The target is a WGR domain-containing protein.

Target sequence: MNLFWIKENKYYKIIFQPTLFGTMDVICAWGRIGGNLGNYKVISSKDNKDIELIIEDIKKRRKQRGYSLCS

Starting binder: QLSEQEARAAARGRIGYYQIVLPPGQPASKEILLAIDSERKARRAVAALRRRRFYAGWFQIDLGHINPAIFREAQRAARRLLKDLGLDSALQ

Structure prediction before any mutation:
């Protein structure tokens, strides 16, 4: 369902959610485990974005920053 | 679905809380997504889970940005997990 990365006490999570139009939106969330509230953003497929390419870029960037993909 | 669209529109500006829970002794791939619609209850649940070494991260989100069915499933998961751990007082 979702992708989840950890580096020490930091997390990055992607939540896939279907829209009312049969397309897919992506919630990206990050923060510190056990800490204050984290942050999020929404990537909407209605902006004609290629979600698959965006996800691959995120995977590369998280790996470059030292995150481990857990799921 | 028209009712889902109406629900998201009515929920715009209202705040929910997703929580990411890491059970002790389990790989991080077993993380659990929970949802709680009250900041006070979310803070209590995070504190209770952390004391049990269920490490938890959390973030707030505008409910108008969320598919309501997915949020409701995560709310049911929160009630189930907290009850199974004897921590459901955090939701009162």
């Amino acid at each position: 369902m979702n992708l989840f990365w950890i580096k020490e006490n930091k997390y990055y999570k992607i939540i896939f959610q279907p829209t009312l139009f049969g397309t897919m939106d992506v919630i990206c969330a990050w923060g510190r485990i056990g800490g204050n509230l984290g942050n999020y953003k929404v990537i909407s497929s209605k902006d004609n974005k290629d979600i698959e390419l965006i996800i691959e870029d995120i995977k590369k960037r998280r790996k470059q920053r030292g995150y481990s993909l857990c799921s | 679905q028209l009712s889902e669209q109406e629900a998201r529109a009515a929920a715009r500006g209202r705040i929910g809380y997703y929580q990411i829970v890491l059970p002790p002794g389990q790989p991080a791939s077993k993380e659990i997504l929970l949802a709680i619609d009250s900041e006070r209850k979310a803070r209590r649940a995070v504190a209770a889970l952390r004391r049990r070494r269920f490490y938890a991260g959390w973030f707030q989100i505008d409910l108008g940005h969320i598919n309501p069915a997915i949020f409701r499933e995560a709310q049911r998961a929160a009630r189930r997990l907290l009850k199974d751990l004897g921590l459901d007082s955090a939701l009162q």

All structures and binding outcomes here are computer predictions, and none has been measured.

## Variant 1: A56→V

Binder A56, in strand 3, makes a backbone-to-backbone hydrogen bond with target G34. With valine there, predicted affinity falls sharply, so the starting binder remains the reference, the best design so far. The model cannot place this variant reliably. The branched side chain may be hard to fit beside the target loop, given its present neighbours.

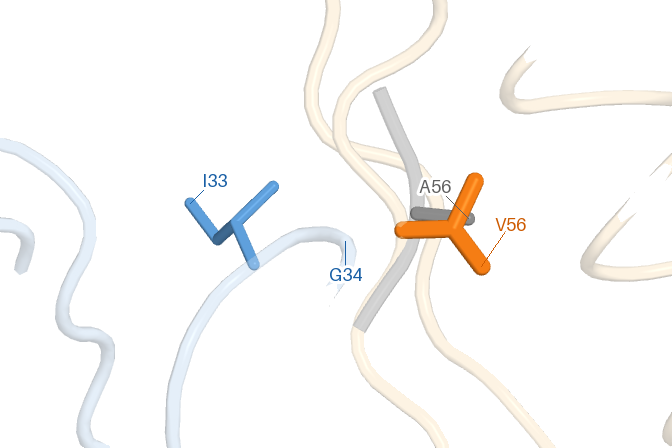
A56→V overlaid on the reference pose near target I33 and G34, with the old side chain gray, the new one orange and target residues blue. Throughout, dashed lines are the polar contacts of just the one model drawn; some don't hold up in repeat predictions, and the text doesn't count them.

## Variant 2: I61→E

Further along strand 3, binder I61 rests against target I27 and Y40. Glutamate brings a large fall in predicted affinity. No dependable binding mode emerges, probably because a charged group is costly to bury against these largely nonpolar side chains.

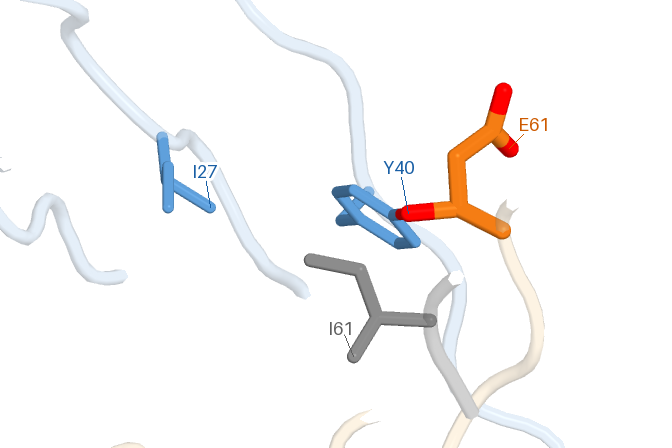
I61→E beside target I27 and Y40.

## Variant 3: L22→N and Y55→S

Binder L22, in strand 1, contacts target F4 and I6, while binder Y55, in strand 3, lies against target I33. Predicted affinity falls steeply for the pair.

The new asparagine only grazes target F4, and the serine only grazes target I33. Binder Y17 and Y18 also lose their respective contacts with target L37 and I15. Reduced nonpolar packing is the likely cost, but it cannot be assigned to either mutation alone.

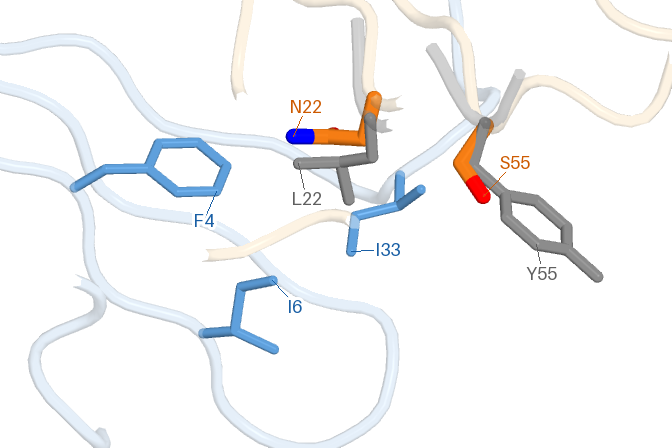
L22→N and Y55→S with target F4, I6 and I33.

## Variant 4: W58→N

Binder W58, in strand 3, leans on target L37 and hydrogen bonds to the backbone of target G35. Its own backbone bonds to target Y11 and G38. Asparagine sends predicted affinity far below the reference. The resulting pose is uncertain, but such a small side chain presumably cannot replace the indole's broad packing surface.

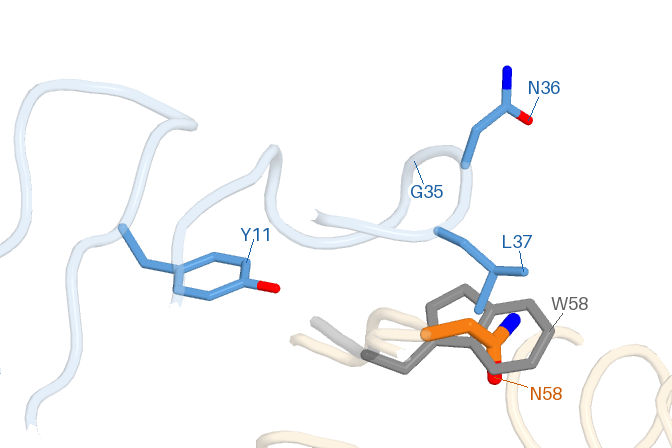
W58→N overlaid on the reference pose, with target Y11, G35, N36 and L37.

## Variant 5: G57→S

Binder G57, also in strand 3, makes only glancing contact with target Y11, R32, I33 and G34. Predicted affinity falls heavily with serine, and the model finds no convincing placement. Glycine may matter because it lacks a side chain, which allows a close approach or a backbone shape that other residues resist.

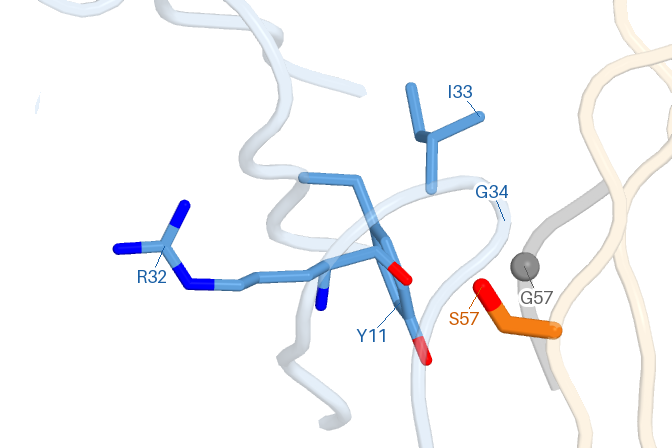
G57→S overlaid on the reference pose, with target Y11, R32, I33 and G34.

## Variant 6: E31→K

From a binder loop, E31 lies against target F4 and forms a salt bridge with target K13. Reversing the charge causes a large fall in predicted affinity. There is no reliable complex to inspect, though trading an attractive pair for two neighbouring positive charges is a plausible cause.

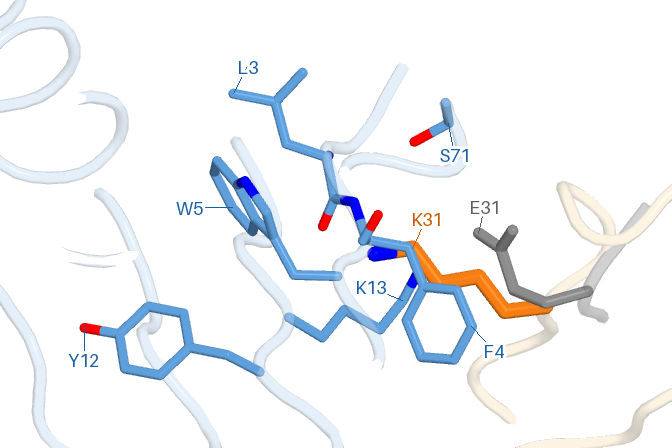
E31→K overlaid on the reference pose, among target residues including F4, K13 and S71.

## Variant 7: E31→Y

The same binder glutamate, in contact with target F4 and K13, now becomes an uncharged aromatic residue. Predicted affinity again falls a long way, and the pose is unresolved. Since tyrosine brings no positive charge, repulsion cannot explain both results, and the missing salt bridge is a likelier common factor.

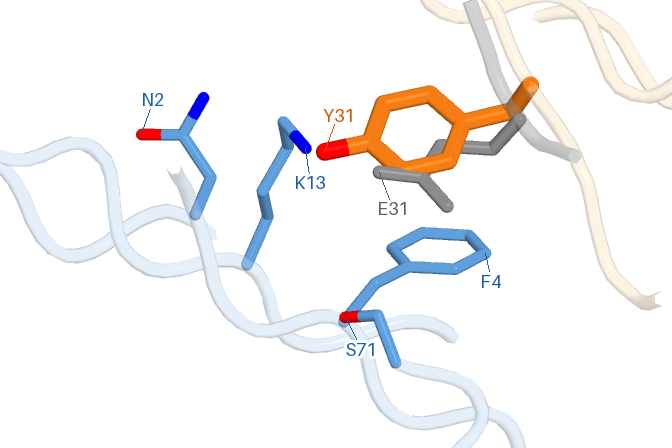
E31→Y overlaid on the reference pose, with target N2, F4, K13 and S71.

## Variant 8: N67→W

Binder loop residue N67 sits against target Q17, bonds to it through its own backbone, and also hydrogen bonds to the backbone of target P18. Tryptophan lowers predicted affinity greatly, leaving no trustworthy pose. Its bulky ring probably cannot reproduce the close polar fit of a small amide.

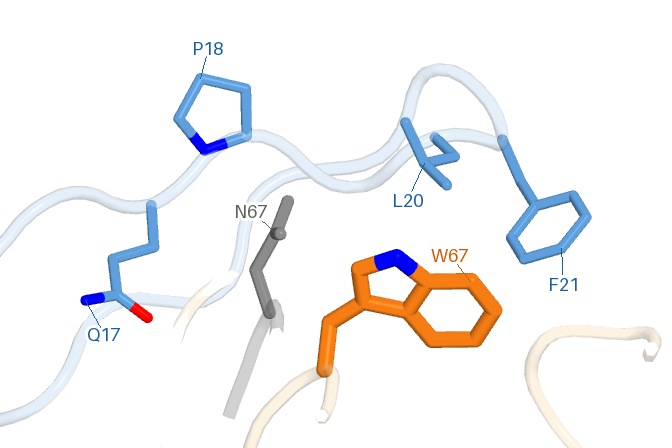
N67→W with target Q17, P18, L20 and F21.

## Variant 9: S29→Y and I66→N

Both positions lie in binder loops, where S29 brushes target C70 and I66 brushes target Q17. Together the mutations produce a steep fall in predicted affinity, and the binder cannot be placed with confidence. The light original contacts do not explain this, and either mutation could be responsible.

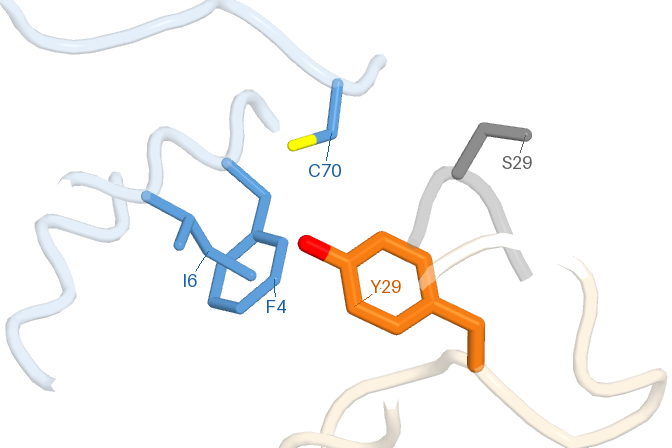
S29→Y overlaid on the reference pose, with target F4, I6 and C70.

## Variant 10: E31→P

Proline replaces binder E31, the partner of target F4 and K13. Predicted affinity falls sharply, with no settled binding mode. Proline may strain the loop, but lysine, tyrosine and proline all remove the carboxylate, so the simplest reading is that this position needs its negative charge.

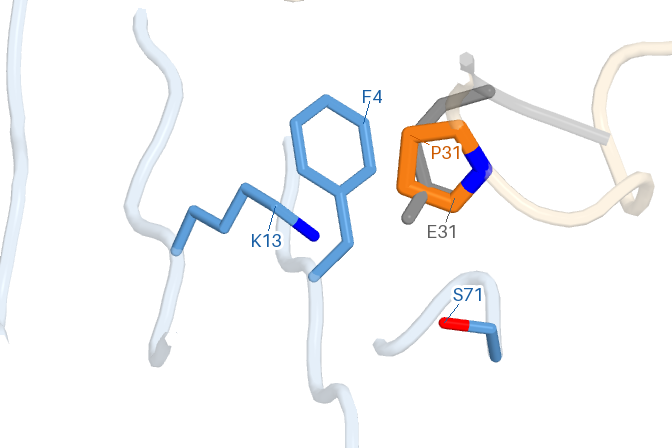
E31→P with target F4, K13 and S71.

## Variant 11: L33→I

Binder L33, in strand 2, touches target I15. Predicted affinity falls with isoleucine, though less severely than in the preceding variants, and the starting binder is still the reference.

The isoleucine contacts target K13 instead of I15, while binder Q60 gains contact with target L37. Branching closer to the backbone may make this side chain a poorer match for target I15, even at the same size.

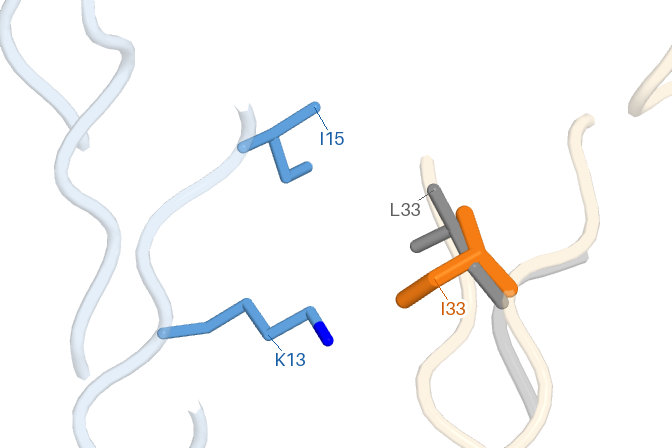
L33→I with target K13 and I15.

## Variant 12: Y55→K

Binder Y55, whose side chain meets target I33, becomes lysine. Predicted affinity rises, and this variant becomes the reference.

Lysine keeps the contact with target I33, plausibly through the hydrocarbon part of its chain. Binder R50, in helix 2, also gains a hydrogen bond to the backbone of target G35. A slimmer, more flexible residue at binder position 55 may let this region settle against the target loop.

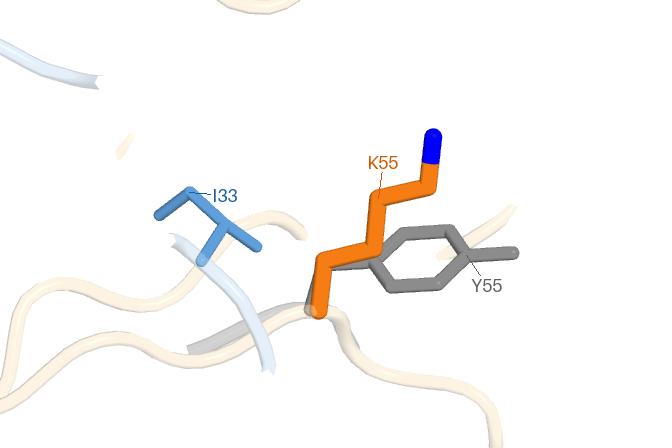
Y55→K beside target I33.

## Variant 13: A56→V

Valine again replaces binder A56, the backbone partner of target G34, now with K55 next to it in the binder. This time predicted affinity rises, so the reference carries both K55 and V56.

The backbone bond persists, and no new contact explains the gain. Only binder position 55 differs from variant 1, so the effect of valine depends on that neighbour. Valine generally favors strands, and perhaps lysine leaves it room that tyrosine does not.

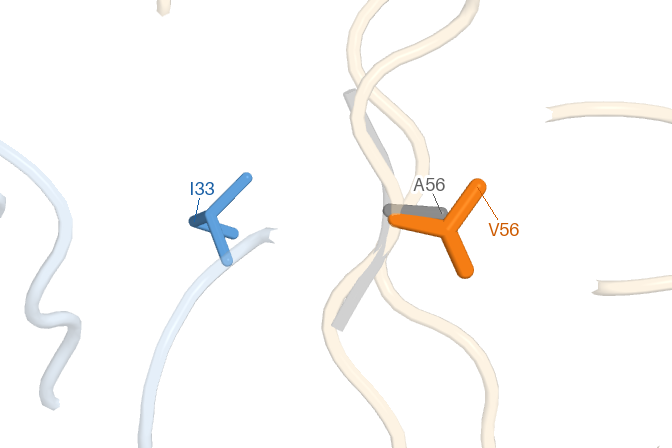
A56→V beside target I33.

## Variant 14: R8→M and L33→I

Binder R8, in helix 1, only skims target T19 and D25. In the current reference, binder L33 reaches both target K13 and I15. Predicted affinity is essentially unchanged, and neither mutation is kept.

Methionine makes no lasting target contact, isoleucine retains only target K13, and binder H65 stops packing against target Y40. The methionine might offset a cost of isoleucine, or the newer background might tolerate isoleucine better.

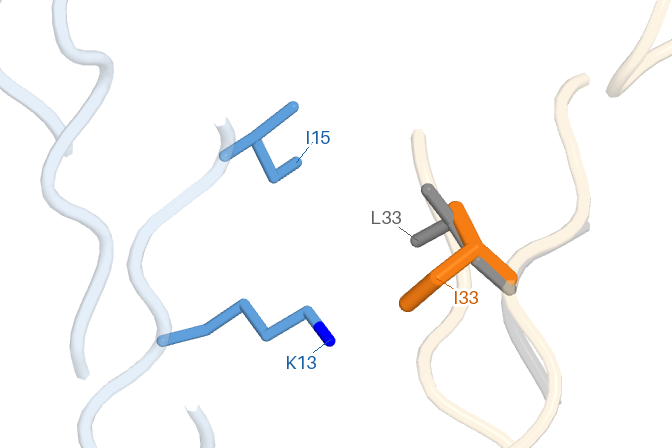
L33→I alongside target K13 and I15.

## Variant 15: Y18→L and Q19→L

In binder strand 1, Y18 presses against target I15, while Q19 has no consistent target contact. With leucine at both positions, predicted affinity rises, and the pair joins the reference.

Binder L18 scarcely reaches target I15, binder L19 still has no stable partner, and binder L33 loses its contact with target K13. These contacts do not account for the gain. Better packing within the binder is possible, but neither mutation can be credited separately.

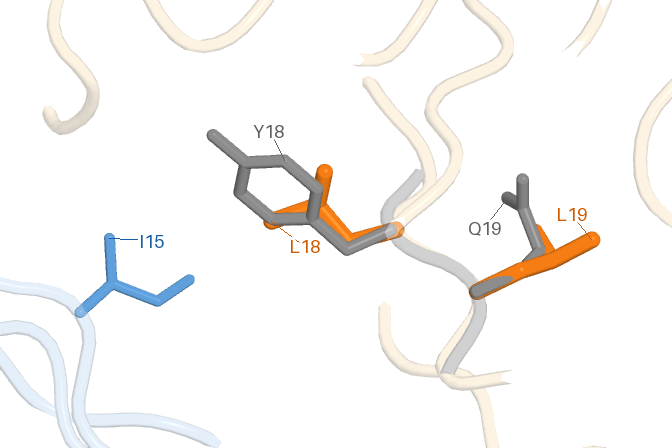
Y18→L and Q19→L with target I15.

## Variant 16: S29→H and W58→N

Binder S29 lightly touches target C70 and S71. Binder W58 covers target L37 and hydrogen bonds with the backbones of target G35 and G38. Predicted affinity falls for this combination, so the reference stands.

Histidine packs more fully against target C70 and S71, while asparagine keeps the target L37 and G38 contacts but drops the G35 bond. Binder R50 also loses its bond to target G35, and binder Y17 leaves target L37. Meanwhile, binder L33 and Q60 gain contact with target K13 and L37, respectively. Given variant 4, losing tryptophan is the likelier cause, although histidine is never tested alone.

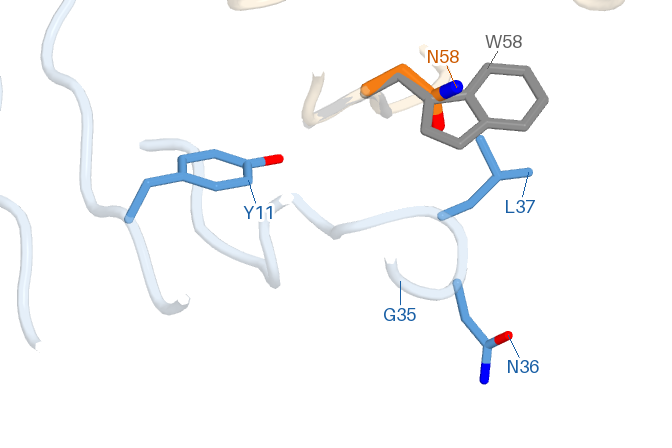
W58→N with target Y11, G35, N36 and L37.

## What the predictions favor

The best design is variant 15, which carries Y18→L, Q19→L, Y55→K and A56→V. Its predicted affinity is far above that of the starting binder, and its interface is modelled with confidence.

Final binder: QLSEQEARAAARGRIGYLLIVLPPGQPASKEILLAIDSERKARRAVAALRRRRFKVGWFQIDLGHINPAIFREAQRAARRLLKDLGLDSALQ

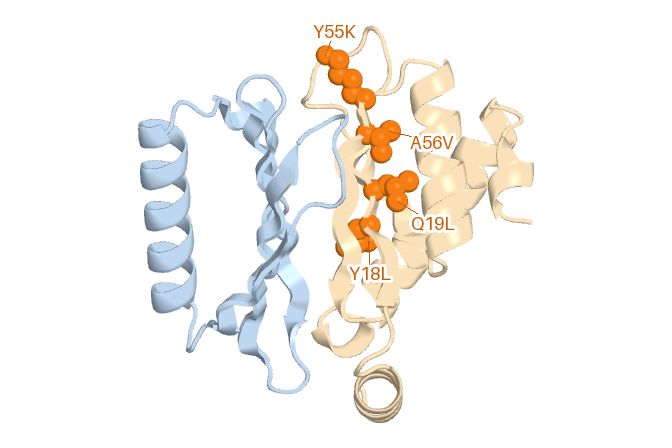
The whole final complex, with the target pale blue, the binder pale orange and side chains that differ from the start shown as orange spheres.

The predictions favor a binder whose strand 3 follows the target loop from I33 to G38, with backbone hydrogen bonds from binder positions 56 and 58. That strand does best with lysine at 55, valine at 56 alongside that lysine, glycine at 57 and tryptophan at 58. Hydrophobic binder F59 and I61 then cover target I27, A29 and Y40.

On one flank, binder I20 and L22 supply nonpolar packing around target F4, acidic binder E31 pairs with target K13, and binder L33 meets target I15. On the other, polar binder H65 and N67 hydrogen bond with target Q17, P18 and Y40.

The predictions argue against a charge like glutamate's at binder position 61, removing the acid at 31, adding even serine at 57, shrinking 58 to asparagine, or placing a bulky ring at 67. They also caution against judging by contacts alone, since the favored leucine pair at binder positions 18 and 19 touches the target less than the residues it replaces.